Editing an antibody against a bacterial CsbD family protein

The target is a small bacterial protein of the CsbD family. The site in question spans two helical stretches and the loop that joins them, and the binder is an antibody Fv, the paired variable domains of a heavy and a light chain.

The target sequence: MNAEILKGKWKEIKGEVKTKWGKLTDDDLTTVEGNEEKLLGLLQQRYGYARDKAEQDYKEFMDRYVKTDSTKR

The starting design: VH: QVQLQESGPGLVKPSETLSLTCSVSGGSVSNYFLTWIRQPPGKGLEWVGYINGVGITYYNPSLKSRITISVAPSKNHFSLELTSMTAADTAVYYCARGTGDQPDVLEYWGQGTLVTVSS VL: DIVMTQSPVSLPVTPGEPASISCNSSQSLQTSLGKNILDWYLQKPGQSPKLMIYLASKRFFGVPDRFSGSGSGTDFTLKISRVEAEDVGVYYCMQTLKHPFTFGPGTRVDIK

Predicted structure:
Amino acid sequence: MNAEILKGKWKEIKGEVKTKWGKLTDDDLTTVEGNEEKLLGLLQQRYGYARDKAEQDYKEFMDRYVKTDSTKR
Amino acid sequence: QVQLQESGPGLVKPSETLSLTCSVSGGSVSNYFLTWIRQPPGKGLEWVGYINGVGITYYNPSLKSRITISVAPSKNHFSLELTSMTAADTAVYYCARGTGDQPDVLEYWGQGTLVTVSS
Amino acid sequence: DIVMTQSPVSLPVTPGEPASISCNSSQSLQTSLGKNILDWYLQKPGQSPKLMIYLASKRFFGVPDRFSGSGSGTDFTLKISRVEAEDVGVYYCMQTLKHPFTFGPGTRVDIK
């Protein structure tokens, strides 16, 4: 579900990703192209996360995005 | 084709420092997890530690204060220093590089180099 | 630390027969996204380890389809549907979910 949302709405989500994770460069974000595994790998590389922390922070981010998007209409 | 090769002394005296270098060819050290693993003769694999794409290191707590892992991007090398060597540190030492998407997944390994600690 | 165990310690096989190797972790390796952070490596005699399976069940490029991984949480299995002579070696599972990363103790597969 998160992977499908990230892929399908990447143009909308990318700005919020950059805001949340300021160490990701514009080139990094271009490489991601809505790919969940690429985003997780970059979080591990840029923030020094083990996989559990990267996935935890990503899931919390996506949960907030989905919740906010569903209330907007 | 990415290839990794360990280099360094095969024999180290007790209490001395081991210094190993991993040379990478056919690919880059930049923006990858760069990992050291060791294997005592006849025993299993032990994770030593890694340095990530931004220079942050994580070390096995059993070796913690004795490890330094570093990267030299201009030479396309990364290195291991292990201080205060004892007989328990005798092992084959491997370097490895993660994938871009799965940085913890060790796609490329060196051939390994035996390091013996002996007086 | 996440402790990894494997069984059996040694597995003698006849070529053409199936083989099955178990790996267990002291903590769940399943993430909140439903992924299992467990890899399998094969170390053939006299060689360095080679990646076989990642994310519990995904075959790495070039790995023959007679190899399959399964399991979730704390219990994982590597299966070889028809063992070949080139499959001899020690199989290690590895978790990279949390620091420090840890390997299982290995399962030796030999032709009997």

All structures and binding effects described here are computed, not measured. H: and L: mark the antibody's heavy and light chains, and residues without a prefix belong to the target. Numbering is sequential along each chain. Each variant is compared with the baseline, the best design so far.

At the start, the heavy chain faces Gln44, Gln45 and their neighbors, while the light chain reaches Ala50, Arg51, Asp52 and the acidic Glu36, Glu37 and Glu55.

H:Asn52, in the second heavy-chain loop, hydrogen bonds to the backbone of Gln45. How does changing H:Asn52 to Ser affect binding? The variant is predicted to bind more tightly and becomes the baseline. Serine only grazes Gln45 and Gly48, while L:Phe101 gains contact with Ala50. The hydrogen bond is evidently dispensable, and replacing asparagine may let the surrounding loops settle better.

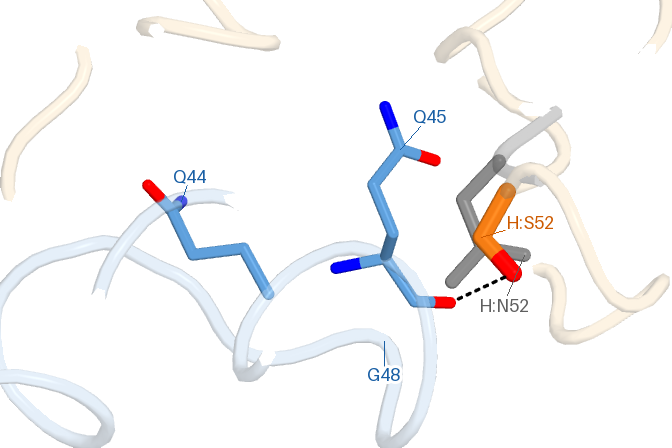
H:Asn52 to Ser near Gln44, Gln45 and Gly48, with the old side chain gray, the new one orange and target residues blue. Only one of the repeated predictions is pictured each time, with dashes for its possible hydrogen bonds; the description keeps to bonds found in a majority of the models.

With that light touch on Gln45 and Gly48 as the reference, is H:Ser52 to Val worth synthesizing for tighter binding? Likely yes: predicted binding improves, and valine is carried forward. It brushes Gln45, Tyr47 and Gly48. H:Tyr50 now rests against Gly48, although H:Phe33, H:Val54 and H:Ile56 each give up a contact. A compact nonpolar group may fit better between the neighboring side chains, but the contacts alone don't explain the gain.

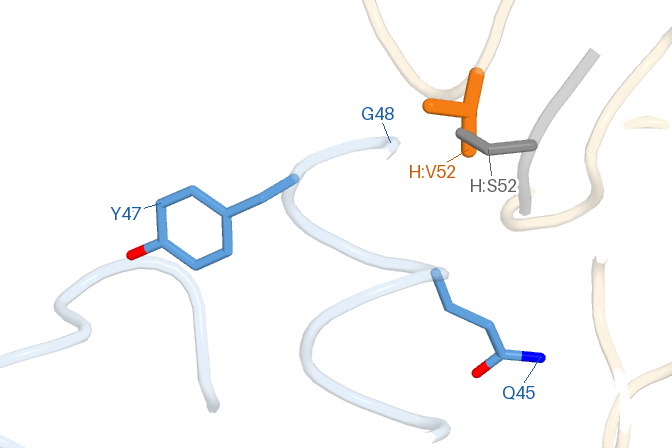
H:Ser52 to Val beside Gln45, Tyr47 and Gly48.

In the first light-chain loop, L:Ser32 hydrogen bonds to Glu55 through both its backbone and its side chain. What is the expected outcome of L:Ser32 to Gly? Binding is probably unchanged, so the baseline stays. Glycine keeps only a faint contact with Glu55, which suggests that these bonds add little, perhaps because water can satisfy the same groups.

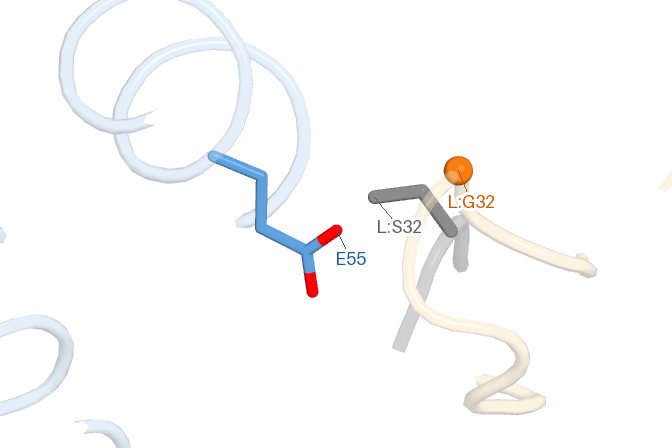
L:Ser32 to Gly next to Glu55.

H:Tyr50 lies against Gly48 and hydrogen bonds to its backbone. Is H:Tyr50 to Gln an upgrade? No, it is a large predicted downgrade. Glutamine makes no lasting contact with the target, and nearby residues rearrange, with H:Asn31 losing its backbone bond to Gln45. Glycine has no side chain, so it leaves its backbone open to a flat ring. A flexible glutamine probably cannot replace tyrosine's combination of surface and reach.

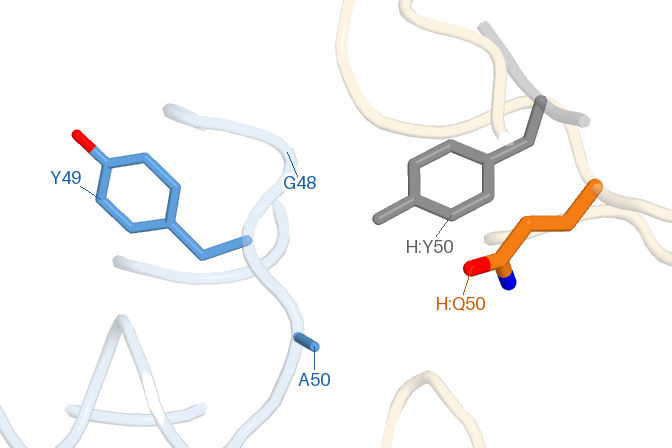
H:Tyr50 to Gln by Gly48, Tyr49 and Ala50.

H:Gly100, in the third heavy-chain loop, is just within reach of Gln45. How does the H:Gly100 to Ala variant compare? It is modelled to bind much as the baseline does, and glycine stays. The alanine backbone forms a hydrogen bond to Gln45 while H:Asn31 loses its own, so one bond seems simply to replace another.

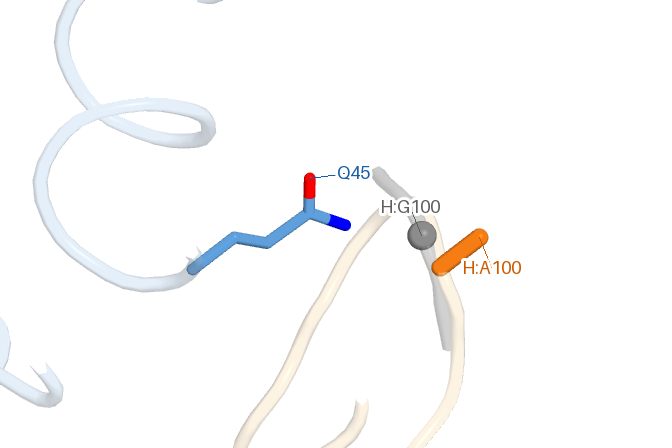
H:Gly100 to Ala beside Gln45.

L:Leu33 sits against Glu36 and Glu55. Is L:Leu33 to Asp worth making? No, it is predicted to bind worse. Aspartate puts a negative charge close to Glu36, Glu37 and Glu55, and L:Thr31 loses its hydrogen bond to Glu55. Repulsion from this acidic patch is the likely cause.

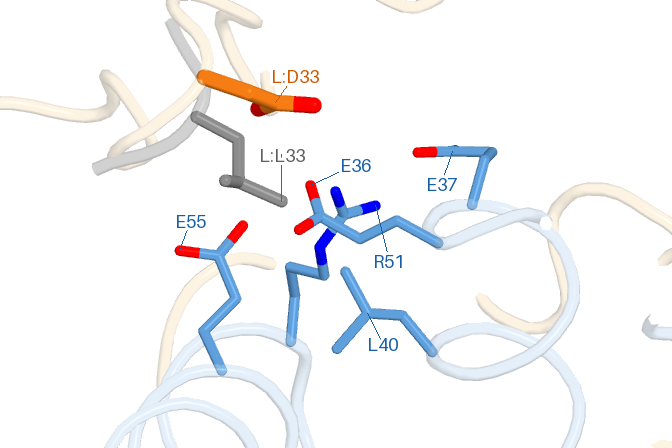
L:Leu33 to Asp among Glu36, Glu37, Leu40, Arg51 and Glu55.

In the third light-chain loop, L:Phe101 touches Ala50. What should we expect from L:Phe101 to Leu? Binding is probably diminished. Leucine is also hydrophobic, but it holds no stable contact with the target. Alanine barely protrudes from the surface, so reaching it seems to require the longer, broader ring.

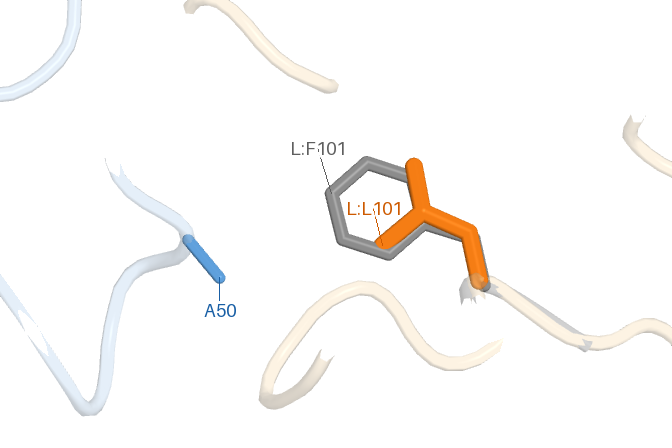
L:Phe101 to Leu near Ala50.

H:Asp104, in the third heavy-chain loop, hydrogen bonds to Gln44. Is H:Asp104 to Gln an upgrade? It is more of a sidegrade in the predictions, and is not kept. Glutamine retains that bond and adds another to the backbone of Tyr49. H:Phe33 regains Gln45, but H:Tyr50 and H:Tyr58 no longer lie against Gly48, so the gains and losses may cancel.

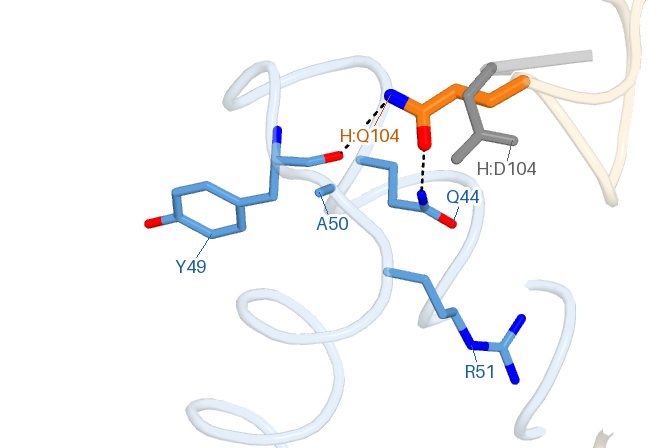
H:Asp104 to Gln with Gln44, Tyr49, Ala50 and Arg51.

L:Leu97 rests against Asp52, and their backbones share a hydrogen bond. How does the L:Leu97 to Asp variant bind? It is predicted to bind far more weakly. The backbone bond survives and L:Lys98 even gains a salt bridge to Asp52, but the side-chain packing is gone. Losing that nonpolar cover while bringing a carboxylate toward an acidic residue probably costs much more than the salt bridge returns.

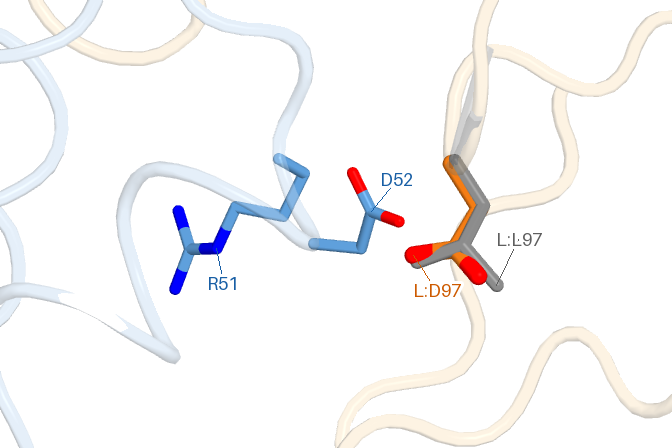
L:Leu97 to Asp beside Arg51 and Asp52.

Next door, L:Lys98 also leans on Asp52. Is L:Lys98 to Phe worth synthesizing? No, computed binding is weaker. Phenylalanine still touches Asp52, but L:Phe101 loses Ala50. The rigid ring may disturb the loop, and it also removes a positive charge that plausibly suits the nearby aspartate.

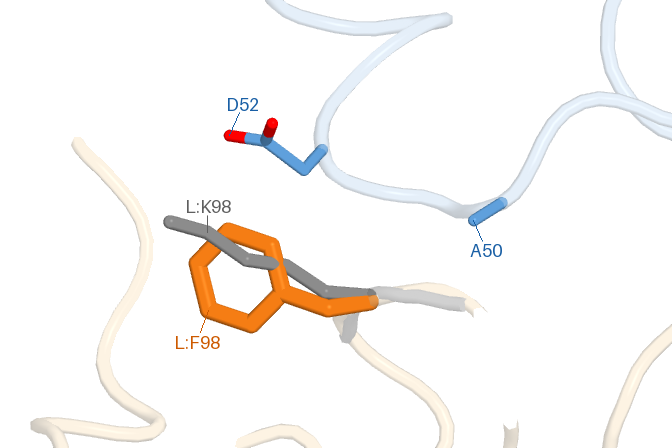
L:Lys98 to Phe near Ala50 and Asp52.

Back in the first light-chain loop, L:Lys35 lies alongside Glu37. What is the expected outcome of L:Lys35 to Arg? Binding is probably unchanged, and lysine remains. Arginine keeps the contact and forms a salt bridge with Glu37, but it also comes close to Arg51. Attraction to one may be offset by repulsion from the other.

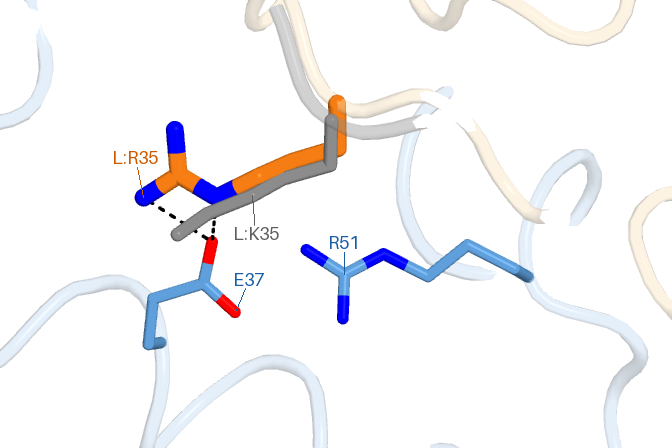
L:Lys35 to Arg with Glu37 and Arg51.

H:Tyr58 hydrogen bonds to the backbone of Tyr47 and covers part of Gly48. Is H:Tyr58 to Asp an upgrade? No, the model makes it a downgrade. Aspartate has no persistent contact, and H:Tyr50 stops resting on Gly48 too. The short, charged side chain probably cannot reach the target's loop or support the neighboring ring.

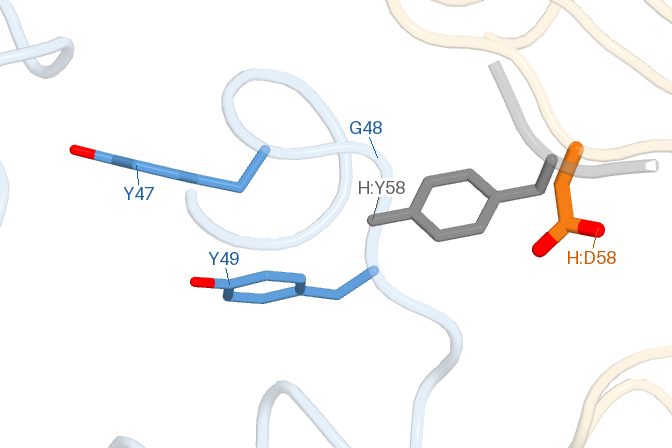
H:Tyr58 to Asp by Tyr47, Gly48 and Tyr49.

The baseline still has L:Leu33 against Glu36 and Glu55. How does the L:Leu33 to Gly variant fare? Its predicted binding is about the same, so leucine stays. Glycine loses both contacts, and the bond from L:Thr31 to Glu55 disappears, just as it does with aspartate. That comparison points to the negative charge, rather than the missing leucine, as aspartate's problem.

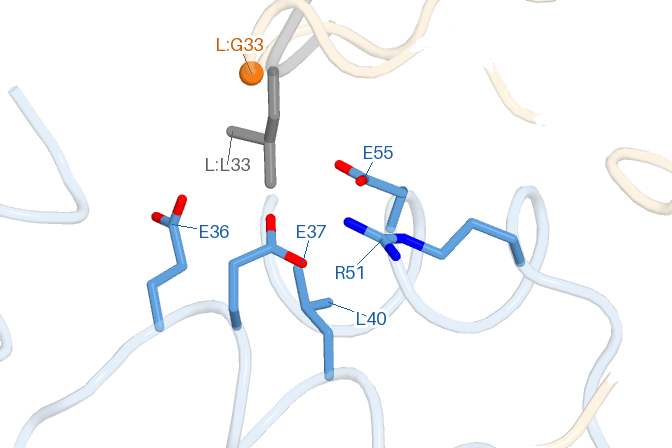
L:Leu33 to Gly near Glu36, Glu37, Leu40, Arg51 and Glu55.

H:Asp104 is likewise still in place, bonded to Gln44. Is H:Asp104 to His worth making? Likely yes: it is predicted to bind more tightly and becomes the baseline. Histidine trades the Gln44 bond for one to the backbone of Tyr49, while H:Phe33 regains Gln45 and H:Tyr58 slips off Gly48. Glutamine also removes the charge and reaches Tyr49 without a net gain, so neither change is a sufficient explanation. The ring may fit better, and unlike glutamine it leaves H:Tyr50's contacts intact.

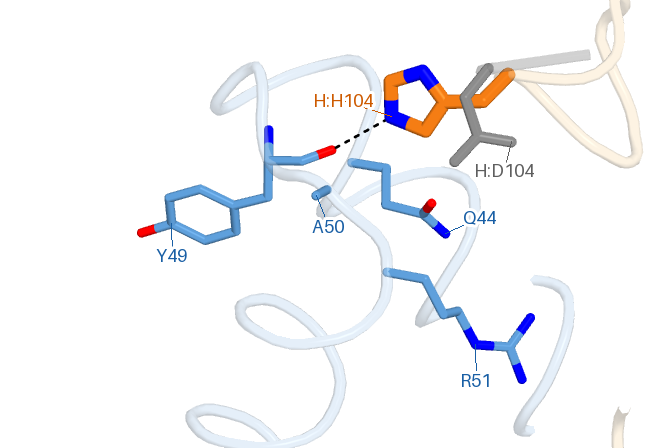
H:Asp104 to His with Gln44, Tyr49, Ala50 and Arg51.

In this baseline, L:Ser32 only skims Glu55. What is the expected outcome of L:Ser32 to Lys? Binding is probably unchanged, and the edit is left behind. Lysine lies against Lys59 instead of pairing with Glu55. With glycine also making little difference, this looks like a tolerant position at the rim.

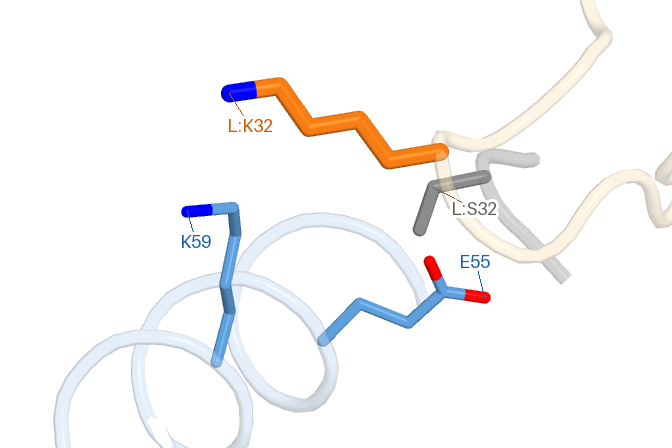
L:Ser32 to Lys near Glu55 and Lys59.

H:Ile56, in the second heavy-chain loop, contacts Tyr47. Is H:Ile56 to Asp an upgrade? The prediction is a sidegrade, so isoleucine stays. Aspartate still touches Tyr47 and adds a salt bridge to Lys23. That pairing may only repay the cost of stripping water from the charges and giving up a hydrophobic side chain.

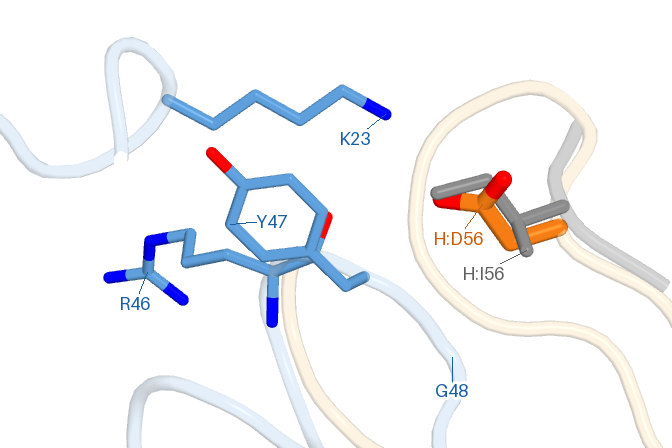
H:Ile56 to Asp with Lys23, Arg46, Tyr47 and Gly48.

H:Phe33, in the first heavy-chain loop, spreads across Gln44, Gln45 and Gly48. How does the H:Phe33 to His variant compare? It is predicted to bind more weakly. Histidine hydrogen bonds to the backbones of Gln44 and Gln45 and still touches Gln45 and Gly48, while H:Ile56 and H:Tyr58 gain contacts. However, its packing against Gln44 is gone, H:Val52 loses Gln45 and H:Pro103 loses Gly41. Close nonpolar fit appears to matter more here than extra hydrogen bonds.

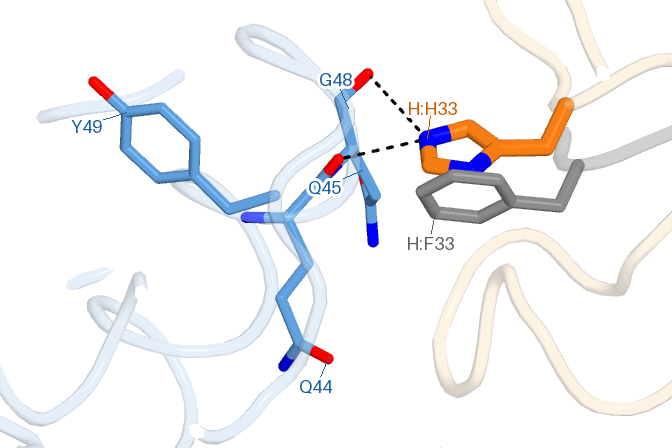
H:Phe33 to His by Gln44, Gln45, Gly48 and Tyr49.

The best design overall carries H:Asn52 to Val, reached by way of serine, and H:Asp104 to His. It is predicted to bind far better than the starting design, and its interface is modelled with confidence.

The final design: VH: QVQLQESGPGLVKPSETLSLTCSVSGGSVSNYFLTWIRQPPGKGLEWVGYIVGVGITYYNPSLKSRITISVAPSKNHFSLELTSMTAADTAVYYCARGTGDQPHVLEYWGQGTLVTVSS VL: DIVMTQSPVSLPVTPGEPASISCNSSQSLQTSLGKNILDWYLQKPGQSPKLMIYLASKRFFGVPDRFSGSGSGTDFTLKISRVEAEDVGVYYCMQTLKHPFTFGPGTRVDIK

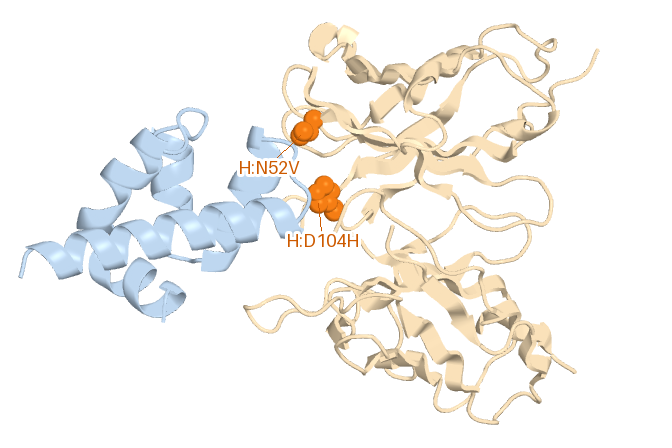
The final complex, with the target pale blue, the binder pale orange and the side chains that differ from the start as orange spheres.

So what does this target want from a binder? The predictions favor aromatic cover for the stretch from Gln44 to Ala50: H:Phe33 over the two glutamines and Gly48, H:Tyr50 bonded to the Gly48 backbone, and L:Phe101 reaching Ala50. H:Tyr58 is also preferred over aspartate, although its direct contacts come and go. Alongside these rings, they favor a compact valine at H:52 and a histidine at H:104 that meets the Tyr49 backbone.

Around Arg51 and Asp52, the predictions favor the nonpolar L:Leu97, with flexible, positive L:Lys98 beside it. Losing H:Tyr50 or L:Leu97 brings the largest predicted penalties, while L:32, L:35, H:56 and H:100 tolerate the edits tried. The things to avoid are negative charge at L:33 or L:97, where the target is already acidic, and smaller or more polar replacements for the central rings. An extra hydrogen bond or salt bridge is not enough to improve predicted binding, especially when it comes at the expense of packing.